# A Nanobody on the Strands of a Curlin-Repeat Protein

## The starting complex

The target is a curlin associated repeat-containing protein from *Dokdonia sinensis*; curlin repeats are best known from the amyloid fibres that many bacteria display on their surfaces. The binder is a nanobody, a single antibody domain. Structures and binding outcomes alike are computed here, and none has been measured.

Target: MIKIFMMVNMFLICSAVKAQTYIETETDEEQAVDASSSNGSPLSVNQIDLINLGFDLSPNPINQTLVGNKIFLTQIGEGNLLAVATQTNASEINLRQNGNENFANLQYRAKTAYTDIEQNGNRNTVFDLVNRPQLDVSLELQQNGDGLNFQRIGANNLTKSLKFNQGASTPTLIVRSVN

Starting binder: DVQLVESGGGLVQAGGSLRLSCAASGFTVSDYNMYWGRQAPGKGREWVSGISGGRGFTAYASSVKGRFTISRDNAKNTLYLQMNNLKPEDTALYYCVKSKGEGGIFIVRSNNFYYWGQGTQVTVSS

Predicted structure:
């Protein structure tokens, strides 16, 4: 019990202090995504900038087919952890954790949520934290490597549908949507 | 005093069906996250399925997607696992687990389960 609580808190603290890639938009949509390099500061980005970083922002048609709230999980290895909370009309969460000490924290308050995540390697983390009850949100993410960190903090019309393949060239990527 | 009693296991041919039950006492099943786990001979313990407290969601290991269905009956304070299209690799001791606290975050950890029952054996012949 205590070890689980300490591990979760430690991951959150470590993610907050390490060099990260942030994406921020300054559109009229009251939302932003921070982007930074190892020595950079937050950058304001638009749809083209996200595509150039390797995101696929295409709307996900799967959201329209969802029925009920279901999770499908594969955990291979030791120390892998999934934490989930949903308040959605319909959701499907697919997670494959292949390796050791991978962590996923998925917190959705949304109209619908579709998530398809594969963590291949060790000590990879994903945080997907959305509070937009009127939005259909999706995330399709592959993490191939060790110590990779992906975070979506909030969602807007620019960041509601994300598809990304993460490797060692982008070890930490935080997509924070500002109102 | 919390108790969980599993039943419904047995010998079945591949392609067959079984329904497992977990009768709970000492707490209200619908208030807690509830889980099914299994352990096959010579393998580690494996999480199979879960159901959130309240009106949340159901969760499944990908290996049983479309074949197993978790449910609960609040009037009987009982958790169920309906297993269809059974395969020899489903052969295992099956057991149910209660979350420590009411509601909240649904947590699944690989190879680290809290056991509350003795389990019920499922054997699937080829």
């Amino acid at each position: 019990m205590i070890k689980i609580f300490m591990m979760v808190n430690m991951f959150l603290i470590c993610s907050a202090v390490k060099a990260q890639t942030y994406i921020e938009t300054e559109t009229d949509e009251e939302q932003a995504v921070d982007a930074s390099s190892s020595n950079g500061s937050p950058l304001s980005v638009n749809q083209i900038d996200l595509i150039n970083l390797g995101f696929d922002l295409s709307p996900n048609p799967i959201n329209q087919t969802l029925v009920g709230n279901k999770i499908f999980l594969t955990q291979i290895g030791e120390g892998n952890l999934l934490a989930v909370a949903t308040q959605t009309n319909a959701s499907e969460i697919n997670l494959r954790q292949n390796g050791n000490e991978n962590f996923a924290n998925l917190q959705y308050r949304a109209k619908t949520a579709y998530t398809d995540i594969e963590q291949n390697g060790n000590r990879n983390t994903v945080f997907d934290l959305v509070n937009r009850p009127q939005l259909d949100v999706s995330l399709e993410l592959q993490q191939n490597g060790d110590g990779l960190n992906f975070q979506r903090i909030g969602a807007n019309n620019l960041t509601k549908s994300l598809k990304f393949n993460q490797g060692a060239s982008t070890p930490t990527l935080i997509v924070r949507s500002v109102n | 005093d919390v108790q969980l009693v599993e039943s419904g296991g047995g010998l079945v041919q591949a392609g067959g069906s079984l329904r497992l039950s977990c009768a709970a006492s000492g707490f209200t099943v619908s208030d807690y996250n509830m889980y099914w786990g299994r352990q096959a001979p010579g393998k580690g313990r494996e999480w199979v399925s879960g159901i959130s407290g309240g009106r949340g969601f159901t969760a499944y290991a990908s290996s049983v997607k479309g074949r197993f269905t978790i449910s609960r009956d609040n009037a009987k304070n009982t958790l169920y696992l309906q297993m269809n299209n059974l395969k020899p690799e489903d052969t295992a001791l099956y057991y149910c687990v209660k979350s420590k606290g009411e509601g909240g975050i649904f947590i699944v950890r690989s190879n680290n389960f809290y056991y509350w029952g003795q389990g019920t054996q499922v054997t699937v012949s080829s």

Residue numbers run sequentially along each chain as shown, not by an antibody numbering scheme.

In the starting model, the binder lies across neighbouring strands of the target and the loop G77 to N80. CDR2 and the framework beside it line up with target residues N69 to T74. Binder residues T58, Y60 and S62 make backbone hydrogen bonds there, while F57 and A59 rest on I71 and W47 covers L73. CDR3 follows target residues L81 to V84: F106 and V108 pair with V84 and L82 through their backbones, I105 and I107 lie against A83, and R109 lies against L81. At the end of this stretch, S110 and N111 hydrogen-bond to the loop. The surface is thus mixed, with aliphatic side chains on the strands and exposed polar backbone at the loop.

## The CDR2 edge and the middle of CDR3

Trial 1 combines F57->N in CDR2 with R109->I in CDR3. The F57->N, R109->I variant is predicted to bind the target far worse than the parent, which is kept. In the parent, F57 covers N69, I71, V84 and T86, and R109 lies against L81. The model finds no dependable placement for the variant, so its new contacts cannot be read. A likely factor is that asparagine, small and polar, is a poor substitute for phenylalanine over I71 and V84, but the share owed to R109->I is unknown.

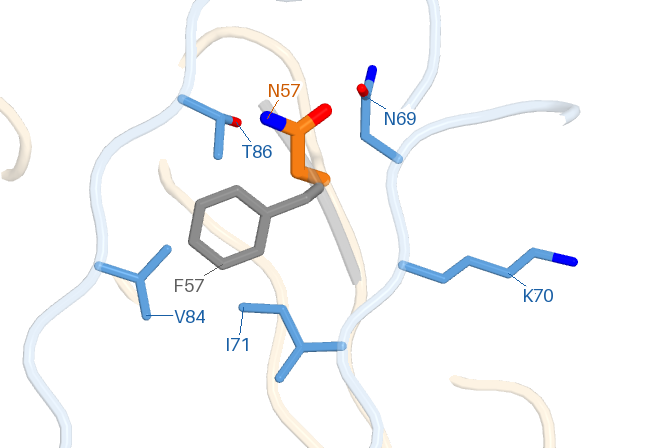
Close-up of F57->N laid onto the parent's pose, with the old side chain gray, the new one orange, and target residues including N69, I71, V84 and T86 blue. Each close-up shows one of several predicted models, with close polar atoms joined by dashes; the text goes by what most predictions agree on, which may be fewer bonds.

Trial 2 changes two neighbours in CDR3, I105->S and F106->G. Predicted binding after these replacements is far worse than that of the parent, which stays in place. I105 had rested on the target's A83, and F106 had paired with V84 backbone to backbone. No reliable pose emerges for the variant. Both replacements remove hydrophobic bulk, which probably hurts beside such an apolar strand, though the pair does not show which loss matters more.

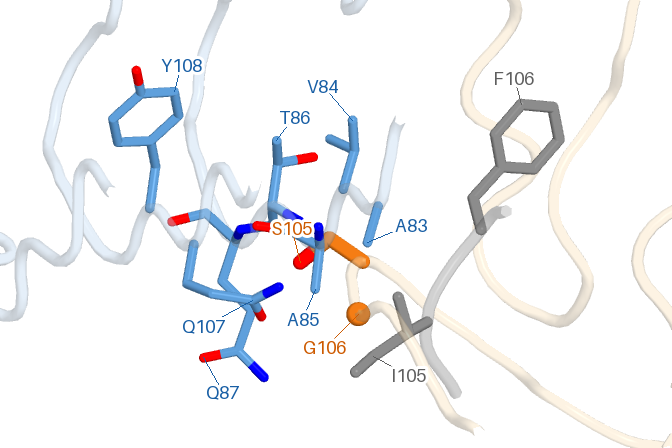
Close-up of I105->S and F106->G laid onto the parent's pose, near target residues A83 and V84.

Trial 3 joins T58->V in CDR2 to F106->P in CDR3. Upon these replacements, the complex is predicted to form far less readily, and the parent is retained. T58 holds N69 and I71 through backbone hydrogen bonds, and F106 holds V84 in the same way. The variant's position cannot be modelled with confidence. Proline has a reduced capacity for backbone hydrogen bonding, so the link to V84 is a plausible casualty; the effect of valine at 58 remains unseparated.

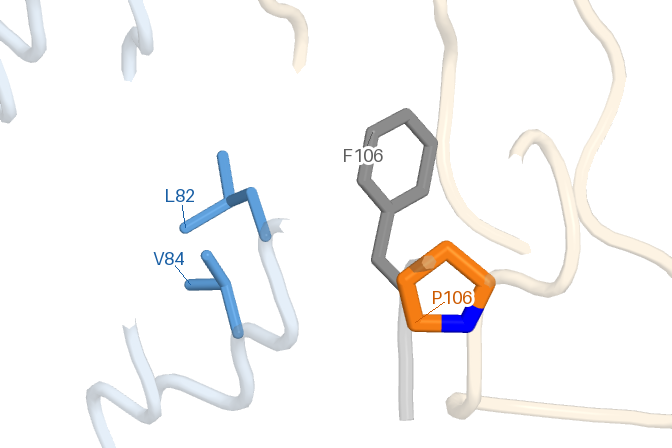
Close-up of F106->P laid onto the parent's pose, near target residues L82 and V84.

Trial 4 pairs T58->W with K100->F, the latter in CDR3. The T58->W, K100->F variant is predicted to bind the target worse than the parent and is set aside. W58 keeps the backbone hydrogen bonds to N69 and I71, and position 100 has no lasting contact with the target before or after. Elsewhere, F106 comes to rest on I71 while I107 loses L81. These modest shifts do not explain the decline.

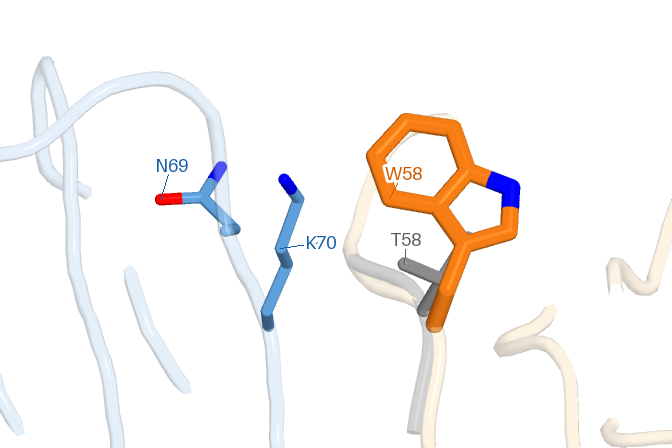
Close-up of T58->W beside target residues N69 and K70.

Trial 5 changes adjacent CDR3 residues, I107->P and V108->A. Predicted binding after this double replacement is far worse than the parent's, and the parent stands. I107 had covered L81 and A83. V108 had rested on L73 while its backbone bonded to Q75 and L82. The model cannot settle the variant's pose. Alanine offers less hydrophobic surface to L73, a probable cost, but proline next door changes the same stretch and the two effects cannot be divided.

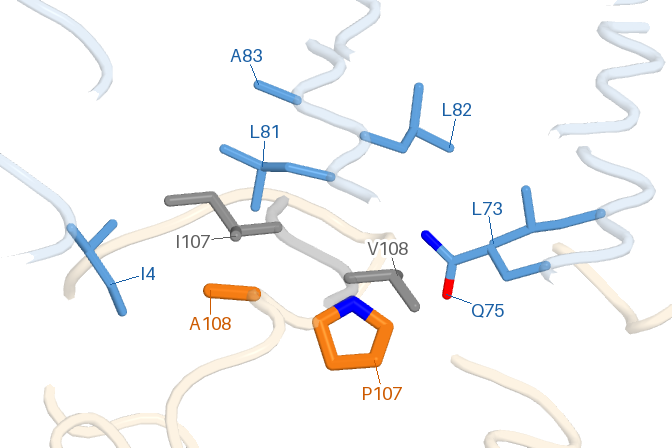
Close-up of I107->P and V108->A laid onto the parent's pose, near target residues L73, L81, L82 and A83.

Trial 6 puts tyrosine at two places, A59->Y in CDR2 and R109->Y in CDR3. Upon these replacements, the complex is expected to form far less readily, so the parent is unchanged. A59 is a small residue resting on I71, and R109 lies along L81. No trustworthy placement is found for the variant. Tyrosine's bulk may be hard to fit where alanine sat, though R109->Y could equally be responsible.

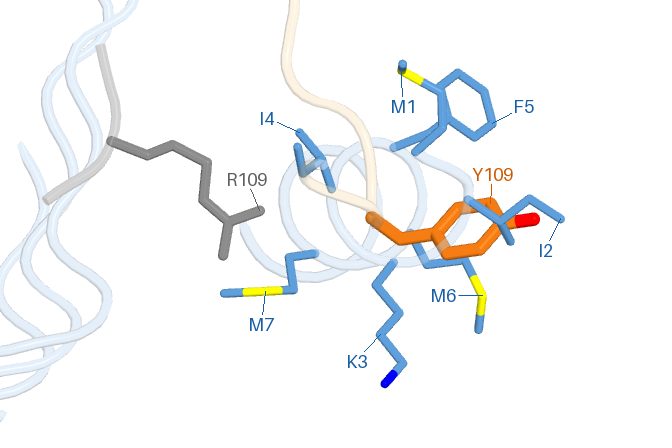
Close-up of R109->Y laid onto the parent's pose, with target residues M1 to M7 drawn.

## Position 58, the loop contact and the CDR3 core

Trial 7 combines T58->S with N112->R, near the end of CDR3. The T58->S, N112->R variant is predicted to bind the target better than the parent, and both replacements carry forward. S58 makes the same backbone hydrogen bonds to N69 and I71 that T58 made. Position 112 has no lasting contact with the target either way. The contacts therefore leave the gain unexplained, and neither replacement can claim it.

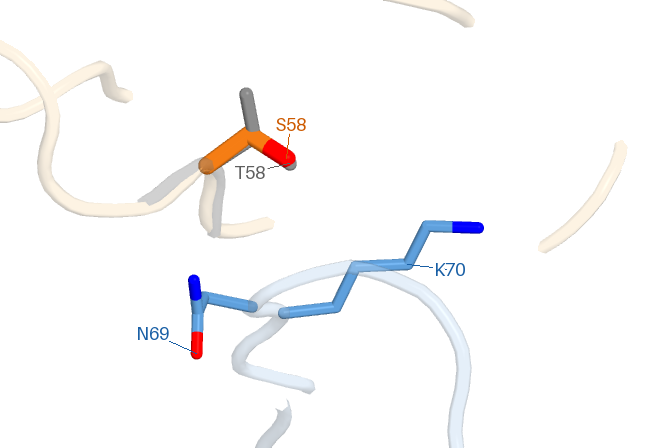
Close-up of T58->S beside target residues N69 and K70.

Trial 8 tests F57->V together with S110->W. Predicted binding after these replacements is worse than the new parent's, and the parent remains. V57 still covers N69 and I71 but no longer V84 or T86. W110 stays against E78, yet the hydrogen bonds that S110 made to N80, through both side chain and backbone, are gone. R55 gains a hydrogen bond to the backbone of T86 and contact with Q87, and F106 reaches I71 as I107 leaves L81. The lost polar contacts at N80 probably outweigh these gains, although F57->V may contribute.

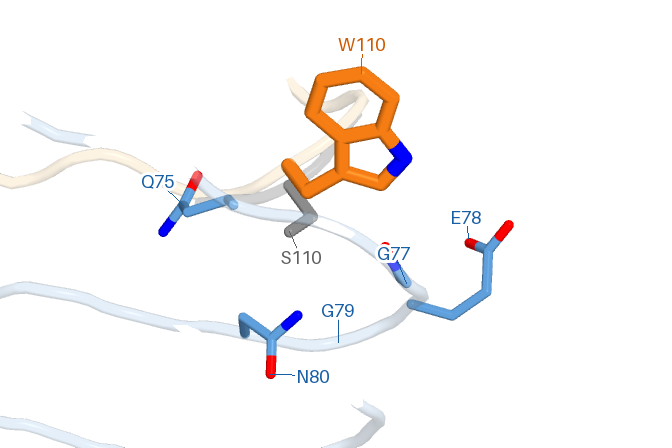
Close-up of S110->W beside the target loop, including E78, G79 and N80.

Trial 9 enlarges two residues, A59->L and V108->W. Upon these replacements, the complex is predicted to form far less readily, and the parent is kept. The modelled binder also moves to a different pose. L59 now lies against the target's N98 and E118 instead of I71, and W108 has only a marginal touch on Q75 and I76, having given up L73 and the backbone bond to L82. The added bulk may be incompatible with the original fit, but either residue could be the cause.

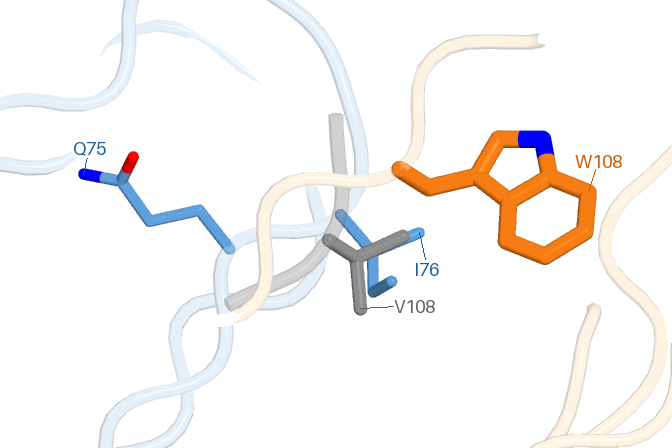
Close-up of V108->W with the old binder laid onto the new pose, near target residues Q75 and I76.

## The F106 and R109 pair, and its neighbours

Trial 10 makes F106->Y and R109->Q in CDR3. The F106->Y, R109->Q variant is predicted to bind the target far worse than the parent, which holds its place. In the parent, F106 pairs with the backbone of V84 and R109 lies against L81. The variant yields no dependable pose. Tyrosine keeps the aromatic ring but adds a polar hydroxyl, perhaps unwelcome near V84; glutamine also removes arginine's charge, and the pair leaves the cause open.

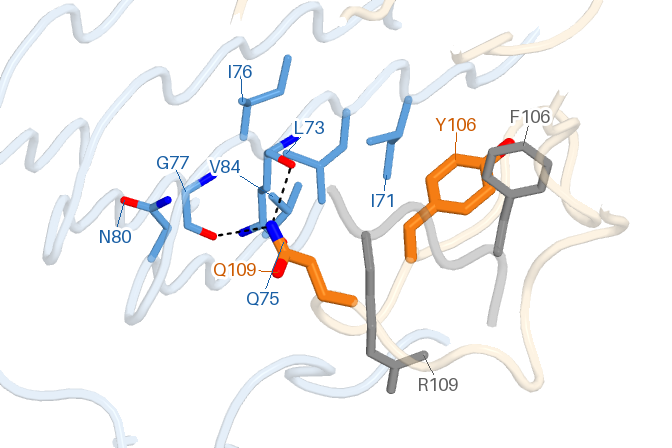
Close-up of F106->Y and R109->Q near target residues I71, L73 and V84.

Trial 11 places leucine at both sites, F106->L and R109->L. Predicted binding after these replacements is far worse than the parent's, and the parent continues. The binder settles in a different pose in which neither leucine keeps a lasting contact with the target, so the links to V84 and L81 are both lost. Leucine is hydrophobic but lacks an aromatic ring, which may matter at 106. Losing the arginine may matter too.

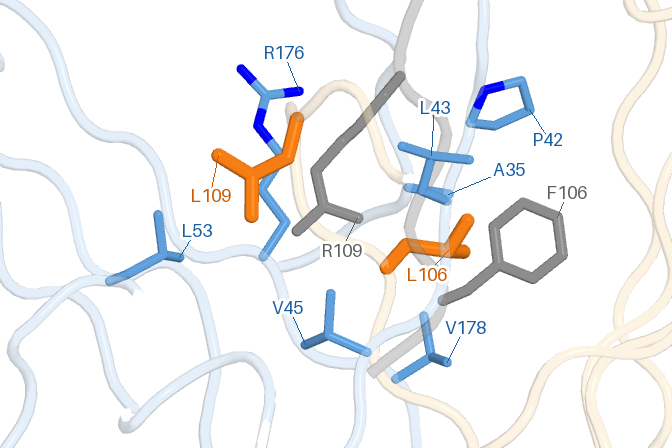
Close-up of F106->L and R109->L with the old binder laid onto the new pose, near target residues L43, V45 and L53.

Trial 12 returns position 58 to threonine, S58->T, alongside F106->H. Upon these replacements, the complex is expected to form far less readily, and the parent is retained with S58. No confident placement is available to show what became of the backbone bonds to N69, I71 and V84. Since the starting design already carried T58, the more polar histidine is the likelier source of so large a loss, though the pairing does not prove it.

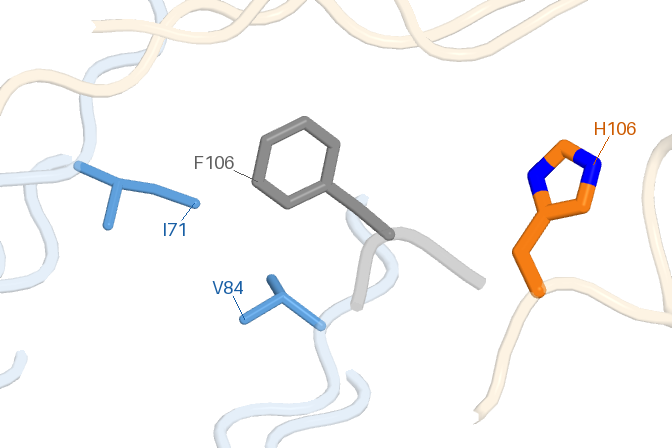
Close-up of F106->H laid onto the parent's pose, near target residues I71 and V84.

Trial 13 joins S58->G in CDR2 to S110->F at the loop. The S58->G, S110->F variant is predicted to bind the target far worse than the parent, which stays. S110 had touched E78 and hydrogen-bonded to N80 with both side chain and backbone. The variant's pose is unresolved. Phenylalanine cannot replace the serine side chain's hydrogen bond, a probable part of the loss, but glycine at 58 may also weaken the hold on N69 and I71.

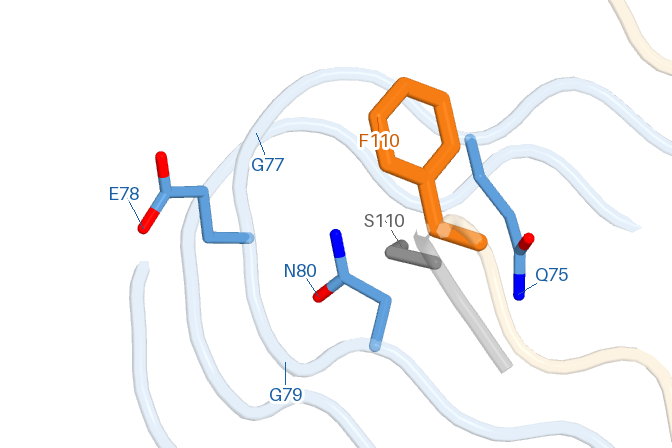
Close-up of S110->F beside the target loop, including E78, G79 and N80.

## The CDR2 turn, the loop contact and F106

Trial 14 changes two CDR2 residues, R55->G and F57->I. Predicted binding after these replacements is better than the parent's, and both carry forward. R55 had no lasting contact with the target, and G55 has none. I57 covers only I71, giving up N69, V84 and T86, while F106 now rests on I71 and I107 leaves L81. The smaller residue at 57 may make room for F106 over I71, but the contribution of R55->G is not isolated.

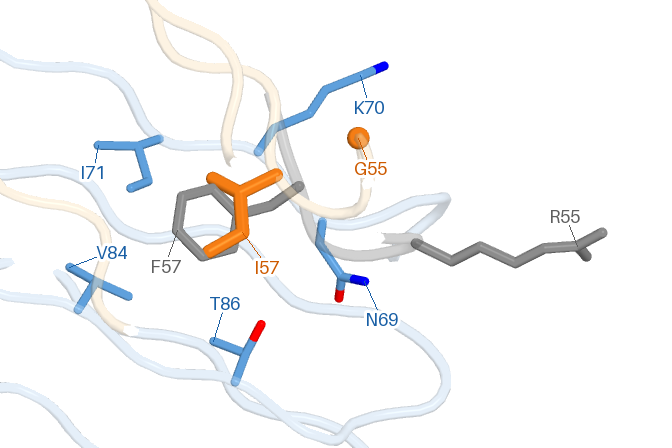
Close-up of R55->G and F57->I near target residues N69, I71, V84 and T86.

Trial 15 makes one replacement, S110->Q. Upon it, the complex is predicted to form more readily, and Q110 joins the parent. S110 had bonded to the loop through its side chain, at G79 and N80, and through its backbone, at Q75 and N80. Q110 keeps the backbone pairing with N80, and its side chain now hydrogen-bonds to the backbones of Q75, G77 and N80 and to N80's own side chain. It also lies against Q75, E78 and N80. The longer polar side chain probably reaches more of the loop, and here the gain belongs to a single change.

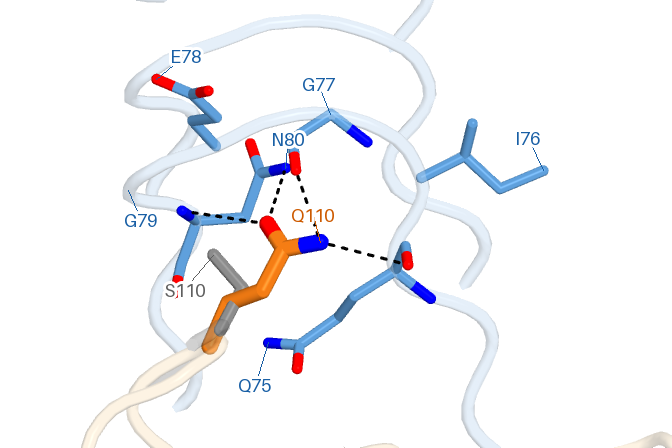
Close-up of S110->Q beside target residues Q75, G77, E78, G79 and N80.

Trial 16 also makes one replacement, F106->G. The F106->G variant is predicted to bind the target far worse than the parent, and it is not adopted. F106 had rested on I71 and paired with V84 through its backbone. The model gives no reliable pose for the glycine version. Glycine has no side chain to cover I71, a likely reason for the collapse, and no second replacement shares the blame.

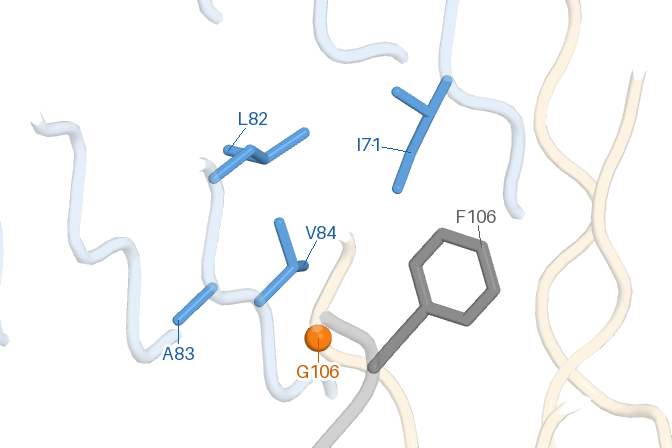
Close-up of F106->G laid onto the parent's pose, near target residues I71, L82, A83 and V84.

## The final complex

The best design is the parent that emerged from trial 15. It carries R55->G, F57->I, T58->S, S110->Q and N112->R relative to the start, and its predicted binding is far better.

Final binder: DVQLVESGGGLVQAGGSLRLSCAASGFTVSDYNMYWGRQAPGKGREWVSGISGGGGISAYASSVKGRFTISRDNAKNTLYLQMNNLKPEDTALYYCVKSKGEGGIFIVRQNRFYYWGQGTQVTVSS

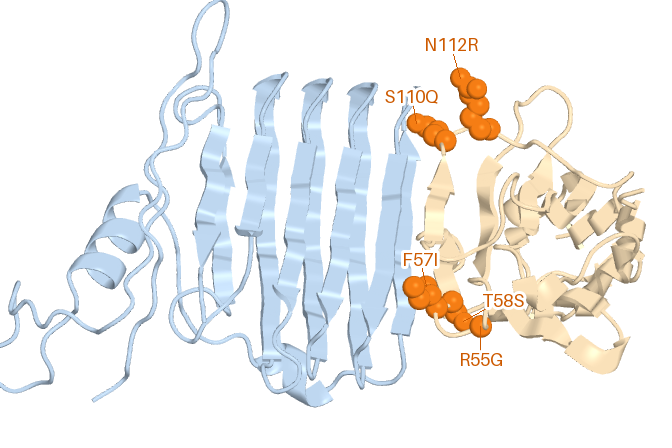
The whole final complex, with the target pale blue, the binder pale orange, and the side chains that differ from the start shown as orange spheres.

## What this target wants from a binder

The predictions favor an aromatic, apolar anchor at binder position 106, facing the target's I71 and V84. Phenylalanine serves there; glycine alone is enough to cause a large predicted loss, and proline, tyrosine, leucine and histidine all fail in company with other changes.

They also favor a long polar side chain at 110, where glutamine meets the backbone and side chains of the loop from Q75 to N80. Bulky aromatics there do poorly, though always alongside a second replacement.

In CDR2, the predictions favor a hydrophobic residue at 57 over I71. Isoleucine appears in the best design and phenylalanine is workable, while asparagine and valine appear only in losing pairs. At 58, small serine suits a position whose work is backbone bonding to N69 and I71; threonine is acceptable, and valine, tryptophan and glycine remain doubtful. Alanine at 59 is best left small, since tyrosine and leucine both accompany large losses.

Along CDR3, valine at 108, against L73 and L82, and arginine at 109, against L81, are prudent to keep. Every variant that altered them fares far worse, but never in isolation. The cases for I105 and I107 are weaker still, because their replacements came with changes at 106 and 108. The framework residues W47, Y60, S62 and K65 keep their contacts from start to finish, but were never varied, so their importance is inferred from the model alone.

What to avoid, on these predictions, is trimming or polarizing the 106 anchor, putting aromatic bulk against the polar loop, and enlarging the tight spot at 59.